The target is the transcription antitermination protein NusB from Deferribacter, possibly one domain of it.

Target sequence, numbered from 1: MKLKSIAREKAFKMLYQAEMTNFKPDRLIKQFWELDEEKNEKVKLLANKLFRLVIDKKGYADDIISKYLKEGWTFERLTETVKNTLRLGIAELFNTETPVYAILDEYTTLAKKYEDEKAASFVNGVLEKIRKDFNIERG

Starting nanobody, also numbered sequentially from 1: QVQLQESGGGLVQPGGSLRLSCAASGTTISDSIMGWYRQAPGKERELVASITERGYTHYAESVEGRFTISRDNVKNTLYLQMNSLKPEDTAMYYCRDVSSDSWGQGTQVTVSS

In silico complex, binder last:
Amino acid sequence: MKLKSIAREKAFKMLYQAEMTNFKPDRLIKQFWELDEEKNEKVKLLANKLFRLVIDKKGYADDIISKYLKEGWTFERLTETVKNTLRLGIAELFNTETPVYAILDEYTTLAKKYEDEKAASFVNGVLEKIRKDFNIERG
Amino acid sequence: QVQLQESGGGLVQPGGSLRLSCAASGTTISDSIMGWYRQAPGKERELVASITERGYTHYAESVEGRFTISRDNVKNTLYLQMNSLKPEDTAMYYCRDVSSDSWGQGTQVTVSS
């Protein structure tokens, strides 16, 4: 769904800005849309919902991510692109009815777009292992 | 080797409460992602709640606000407090150490008038 893909990308950008500014969620959302050209209110609503979901569940997601890194890797060594695509993917895997294949495809695509193919492969592999280990099978 | 033993299931009326326990050995539950799953007759096993090493929790939408996952690290025991029980909560409930992919034997919860 094109609207959902746009919203996911907006939420991804919001998460990046949240890290850069340390703004509280309400302030960041307001400022983000004041500068963004998006006109579709459904896109804005969905993006805000995804962003708030990630913030609300950030501790859970980050702990999960840390457990699924290869030996020798640390959470702090991950790029913001990788962290935020994983956070969004986990948030959707656990808290939405979105088909698993769509979640993996969307966040793999974002990781490739904003970083590279190695980041995309990494995000896909971690999300797939989490999905499998938690028995999330919808789709 | 990890062993998980559930207890506390039973028959309860709608609106009632139960507390499930899962005694663990061969693992330190505070170092693992722990979860409660349930399986109703004819349905797939589903995640009900989980707790991470640092104590962050997740709940399925159908139980959020009614169920609480917790643990006692001294007793190495995982809990599920189930309040405001509904007939649709009837299922076999399983404790799981997600990190080691270990399952308990399950405990039956039946919510019926």

No laboratory measurement supports any structure or binding outcome below; all are computed predictions.

## Mutant 1: R54S

This mutation replaces a long, positively charged arginine in CDR2 with a small, neutral serine. The calculation strongly disfavors it: a large predicted loss. In the parent sequence, R54 packs against the target's D63 and forms a salt bridge with it, while its backbone also hydrogen-bonds to D63. S54 keeps the backbone hydrogen bond and adds one from its side chain, but the salt bridge and the packing are gone. The binder's E53 also ends up near D63, like charge facing like. The likely reason for the loss is that a small polar group cannot replace a full positive charge beside an aspartate. R54 stays.

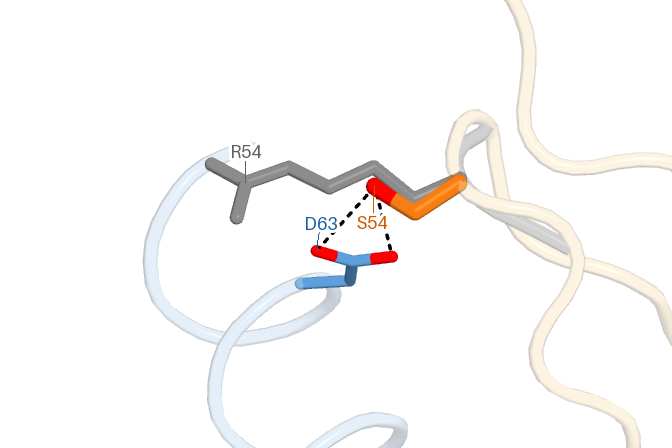
R54S beside target residue D63, with the old side chain in gray, the new one in orange and the target in blue. These views use one predicted model apiece and draw its polar contacts as dashes; the text counts only contacts that most of the models share.

## Mutant 2: D31Y, Y56R, S99T

Three loops change at once: D31Y in CDR1, Y56R in CDR2 and S99T in CDR3. Predicted affinity decreases greatly. The backbone hydrogen bond from position 31 to the target's K67 survives. At position 56, the parent tyrosine packs on target residues G59, Y60 and D63; R56 still packs on G59 and Y60, hydrogen-bonds to the backbone of G59 and gains a salt bridge with D63. S99 makes only slight contact with K67, and T99 makes none that lasts. Elsewhere, the binder's T52 stops packing on I64. On paper R56 gains contacts, so the contacts don't account for the size of the loss, and no single mutation can be blamed. The parent sequence is unchanged.

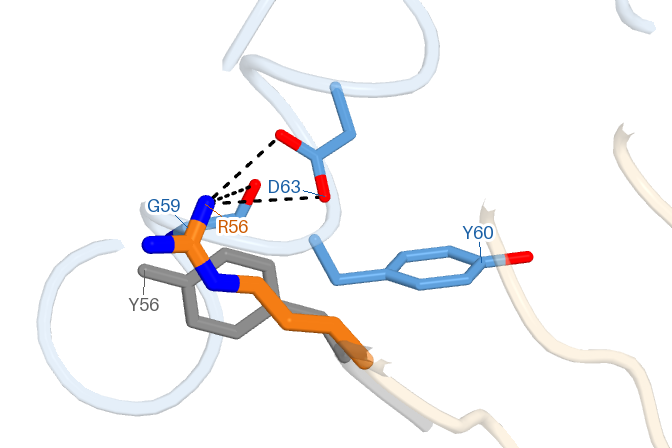
Y56R beside target residues G59, Y60 and D63.

## Mutant 3: I33D, T52M, S99P

Here I33D falls in CDR1, T52M in CDR2 and S99P in CDR3. By the model, this mutant is much less likely to bind. I33 normally packs on the target's I64, K67 and F134. T52 packs on Y60, D63 and I64 and hydrogen-bonds to D63, while S99 only grazes K67. The model cannot place the mutant reliably, so its new contacts are unknown. A plausible contributor is I33D, which puts a charge where a greasy side chain had met I64 and F134, but the three mutations are not separated. All three are dropped.

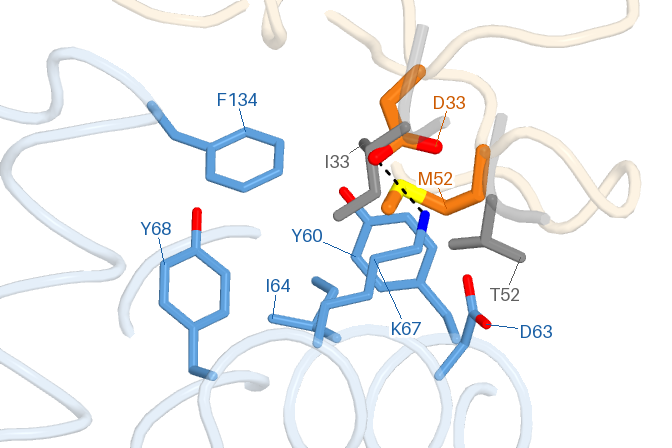
T52M and I33D near target residues Y60, D63, I64, K67, Y68 and F134.

## Mutant 4: D31E

A single mutation in CDR1 lengthens an acidic side chain by one carbon. Predicted affinity is essentially unchanged. D31 meets the target through its backbone, which hydrogen-bonds to K67, and E31 does the same. Since the charge is also kept, it makes sense that little changes. With no gain to show, D31 remains in the parent sequence.

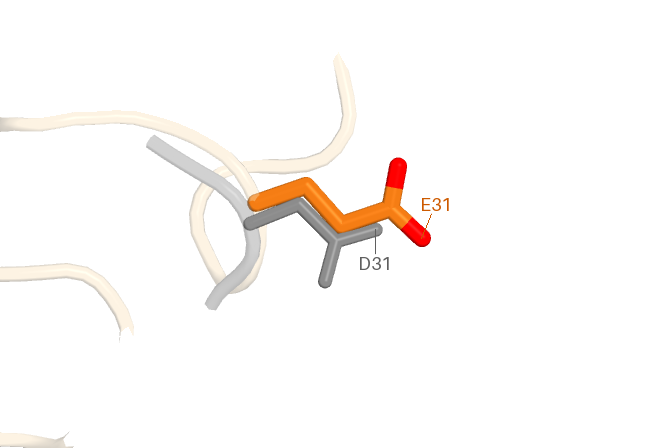
D31E, with no target residue close enough to be drawn.

## Mutant 5: R54N, T57V, V98L

This mutant combines R54N and T57V in CDR2 with V98L in CDR3. It brings another large predicted loss. The parent's R54 holds D63 by charge, packing and a backbone hydrogen bond; T57 lightly touches the target's Y60, and V98 packs on F134. No trustworthy pose emerges for the mutant, so what replaces these contacts can't be read. Asparagine has no charge to offer D63, which probably hurts, though T57V and V98L may contribute too. The parent sequence stands.

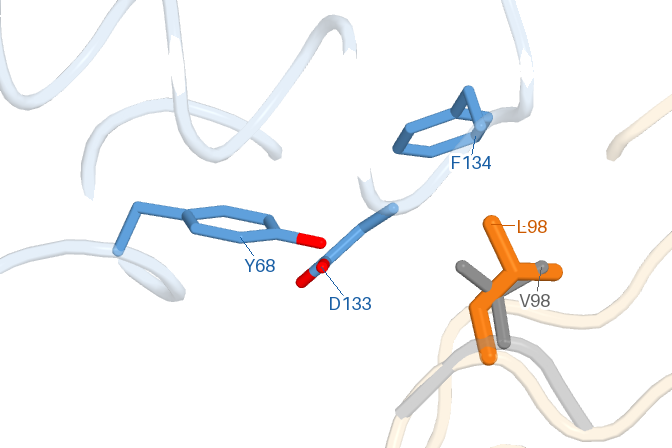
V98L, laid onto the earlier design's pose, near target residues Y68, D133 and F134.

## Mutant 6: E53P

In CDR2, proline replaces a charged glutamate. The model favors the change, with a plain predicted gain. E53 packs on the target's K67 and forms a salt bridge with it; P53 keeps the packing and gives up the salt bridge. The binder's V98 also begins to pack on D133. Losing an ionic contact would not ordinarily suggest better binding, and the listed contacts don't fully explain it. At least here, the salt bridge to K67 appears dispensable. E53P is carried forward into the parent sequence.

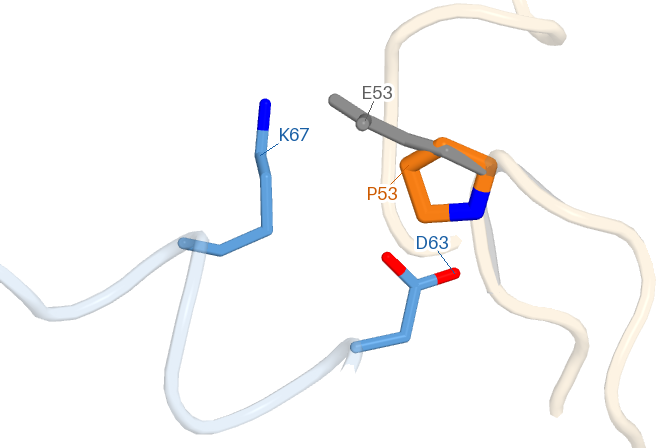
E53P beside target residues D63 and K67.

## Mutant 7: R54F

Position 54 in CDR2 changes again, this time to a large aromatic side chain. The calculation disfavors it heavily. R54 in the parent packs on D63, pairs with its charge and hydrogen-bonds to it through the backbone. The model gives no dependable placement for F54. Phenylalanine has the bulk to pack but no positive charge for the aspartate, which likely explains at least part of the loss. R54 is retained.

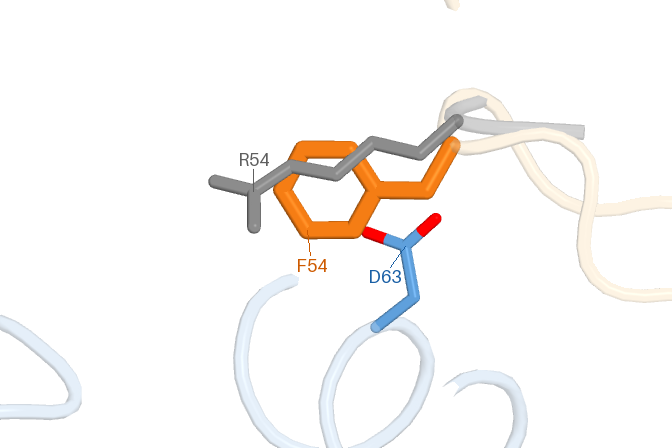
R54F, laid onto the earlier design's pose, beside target residue D63.

## Mutant 8: I33P

I33P is a lone mutation in CDR1. Predicted affinity falls sharply. I33 fills a mostly hydrophobic spot, packing on the target's I64 and F134 and along K67. With proline there, the modelled complex is too uncertain to show what contacts remain. Proline is nonpolar too, so greasiness alone is not enough; its smaller, ring-shaped side chain may fill the spot less well. I33 remains.

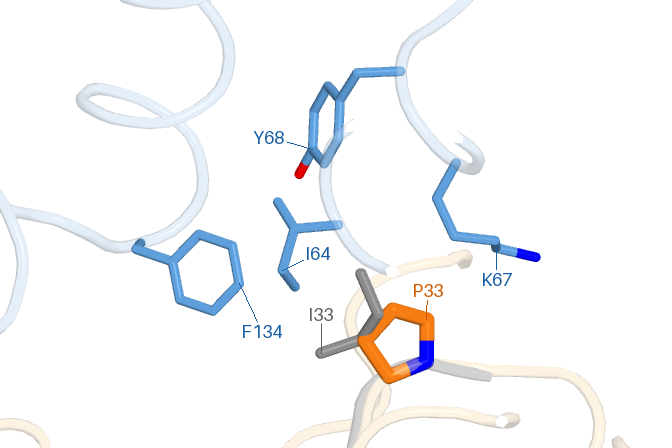
I33P, laid onto the earlier design's pose, near target residues I64, K67, Y68 and F134.

## Mutant 9: T52R, R54I, S99R

Two mutations, T52R and R54I, fall in CDR2, and S99R falls in CDR3. The mutant is far less likely to bind, by the model. In the parent, T52 packs on Y60, D63 and I64 and hydrogen-bonds to D63, R54 forms its salt bridge with the same aspartate, and S99 lightly touches K67. The mutant's pose is too unsure to read. R54I removes a positive charge facing D63, while S99R brings one near the target's K67; either could plausibly hurt, but the test can't apportion the loss. None of the three is kept.

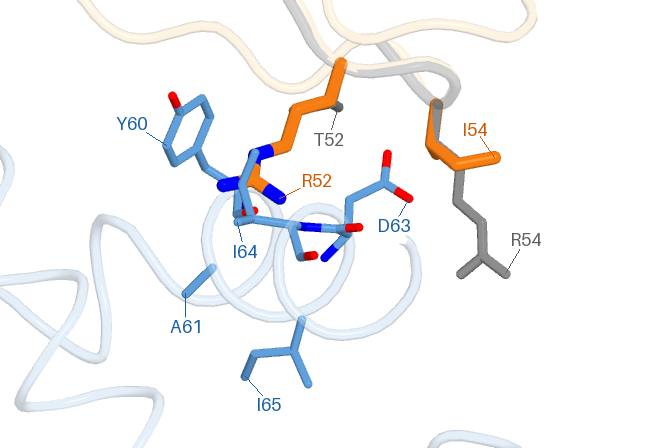
T52R and R54I, laid onto the earlier design's pose, near target residues Y60, A61, D63, I64 and I65.

## Mutant 10: T52I, Y56N, R96L

This set pairs T52I and Y56N in CDR2 with R96L in CDR3. A large predicted loss follows. T52 in the parent both packs and hydrogen-bonds at D63, Y56 packs on G59 and Y60, and R96 hydrogen-bonds to the backbone of D133 and to N135. How the mutant sits on the target is unclear. Isoleucine can pack but cannot make T52's side-chain hydrogen bond, and asparagine lacks the aromatic ring of Y56, so both are reasonable suspects. The parent sequence continues unchanged.

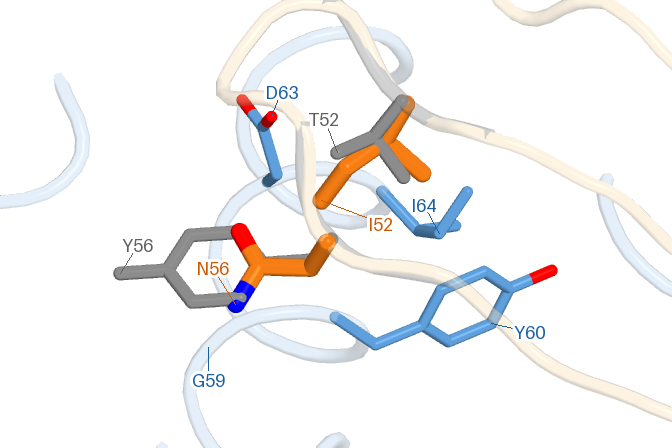
T52I and Y56N, laid onto the earlier design's pose, near target residues G59, Y60, D63 and I64.

## Mutant 11: D31E, S32N, S100T

D31E returns, now with its CDR1 neighbor S32N and with S100T in CDR3. Together they bring a predicted gain. E31 keeps the backbone hydrogen bond to K67. S32 has no lasting contact with the target, while N32 just reaches K67; position 100 touches nothing steadily before or after. Such small shifts don't explain the improvement. D31E made no difference alone in the starting design, so the gain may lie with the other mutations or the combination. All three join the parent sequence, alongside E53P.

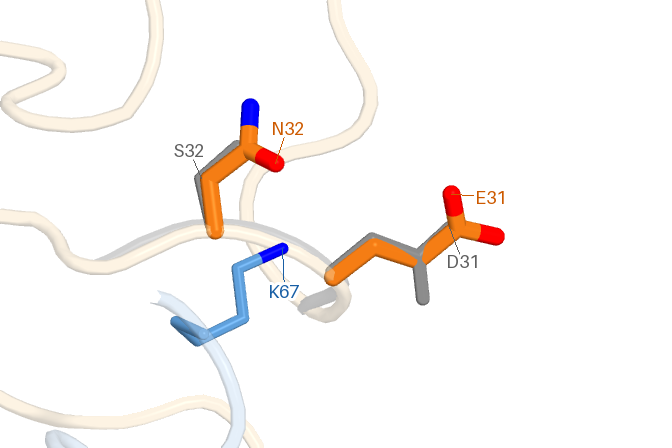
D31E and S32N beside target residue K67.

## Mutant 12: P53S, Y56T, R96I

P53S and Y56T alter CDR2, and R96I alters CDR3. The calculation puts this mutant far below its parent. P53 packs on K67, but S53 has no steady contact. T56 still packs on G59 and Y60, and adds packing and a hydrogen bond at D63. R96's hydrogen bond to the backbone of D133 disappears with isoleucine. Meanwhile R54 loses its backbone hydrogen bond to D63, and the binder's E64 gains a salt bridge with the target's K57. The lost contacts may outweigh the new ones, but which mutation matters most remains open. All three are left out.

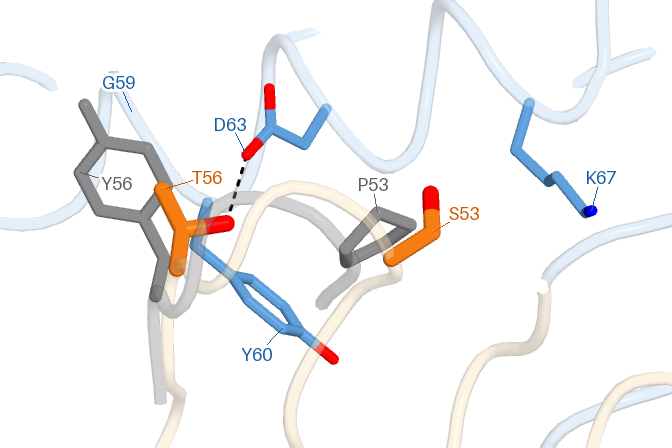
Y56T and P53S near target residues G59, Y60, D63 and K67.

## Mutant 13: I33T, P53V, R54H

I33T is in CDR1; P53V and R54H are neighbors in CDR2. Predicted affinity drops by a wide margin. The parent's I33 packs on I64, K67 and F134, P53 packs on K67, and R54 grips D63. No mutant contact can be trusted in the computed pose. Threonine is smaller and more polar than isoleucine, and histidine is shorter than arginine and often uncharged, so both anchors may be weakened. The parent sequence holds.

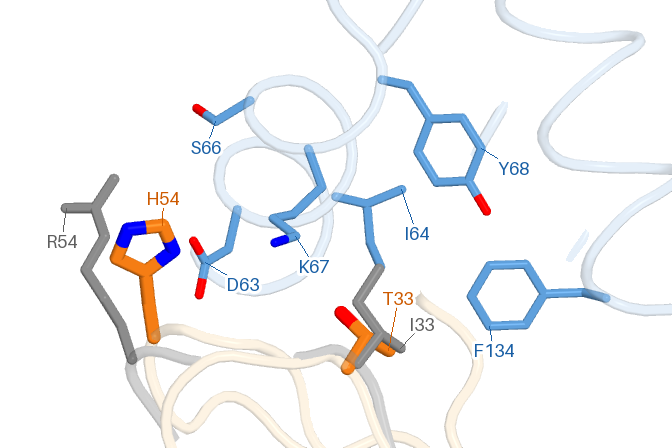
I33T and R54H, laid onto the earlier design's pose, near target residues D63, I64, S66, K67, Y68 and F134.

## Mutant 14: R96F

This CDR3 mutation trades arginine for an aromatic residue. The model sees no real change in affinity. R96 hydrogen-bonds to the backbone of D133; F96 loses that bond and makes only passing contact with D133 and N135. The bond therefore seems to contribute little by itself, or the slight new contacts offset it. R96 stays in the parent sequence.

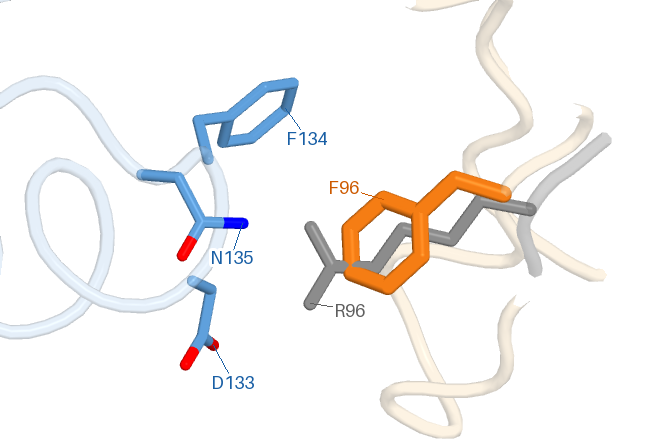
R96F near target residues D133, F134 and N135.

## Mutant 15: I29V, S99N, D101G

I29V sits in CDR1, while S99N and D101G sit in CDR3. The mutant is more likely to bind, by the model. Positions 29 and 101 have no steady contact with the target in either version. N99 lightly touches both K67 and Y68, where S99 reached only K67. Elsewhere, N32 now hydrogen-bonds to K67 and Y56 packs on D63, while T52 no longer packs on I64. The extra polar contact at K67 may help, but the gain can't be assigned to one mutation. All three are carried forward.

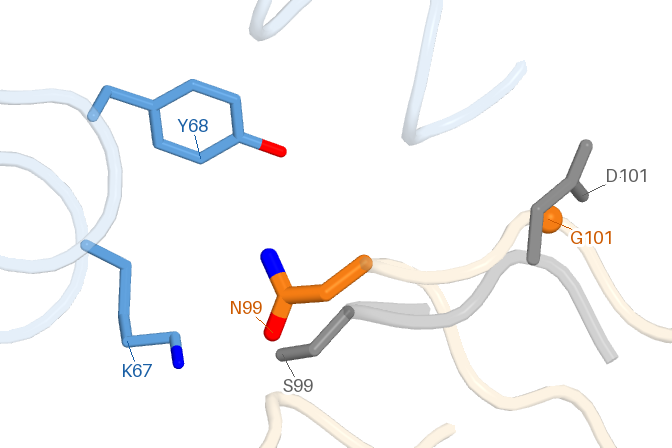
S99N and D101G near target residues K67 and Y68.

## The final design

The best design overall is this last mutant, which carries I29V, D31E, S32N, E53P, S99N, S100T and D101G. Its predicted affinity is far better than the starting nanobody's, and its modelled interface is confident.

Final nanobody sequence: QVQLQESGGGLVQPGGSLRLSCAASGTTVSENIMGWYRQAPGKERELVASITPRGYTHYAESVEGRFTISRDNVKNTLYLQMNSLKPEDTAMYYCRDVNTGSWGQGTQVTVSS

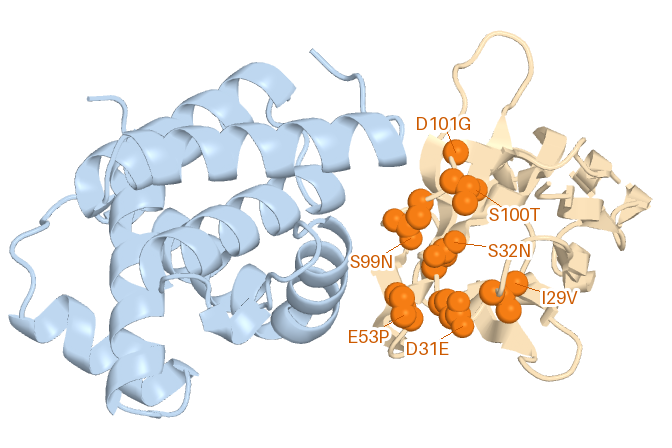
The whole final complex, with the target in pale blue, the binder in pale orange and the side chains that differ from the start as orange spheres.

## What this target wants from a binder

The predictions favor a positive charge facing the target's D63. R54 supplies it, and serine or phenylalanine alone there brings a large predicted loss; asparagine, isoleucine and histidine also fail, though only in combinations. Keep the arginine.

They also favor a well-fitting hydrophobic side chain against I64 and F134. I33 fills that role. Proline alone is heavily disfavored, and aspartate and threonine appear only in losing sets.

T52 and Y56 look worth keeping, with less certainty. T52 combines packing with a hydrogen bond to D63, and Y56 lays an aromatic side chain against G59 and Y60. Every replacement tried at either position loses, but always alongside other mutations.

Around K67, the predictions don't call for a salt bridge: P53, which only packs there, beats E53. Asparagines at 32 and 99 appear in favored sets and touch K67, so small polar groups seem welcome. Position 31 tolerates either acidic residue, consistent with its contact coming from the backbone.

R96 is more forgiving, since phenylalanine alone matches it; its losses with leucine and isoleucine came in company. V98 packs on D133 and F134 in the final design, but its one replacement, leucine, was never tested alone.

Above all, avoid removing the charge at 54 or disturbing the hydrophobic contact at 33. And don't judge a mutation by its contact count alone: Y56R gained a salt bridge in a losing set, while E53P gave one up and was favored.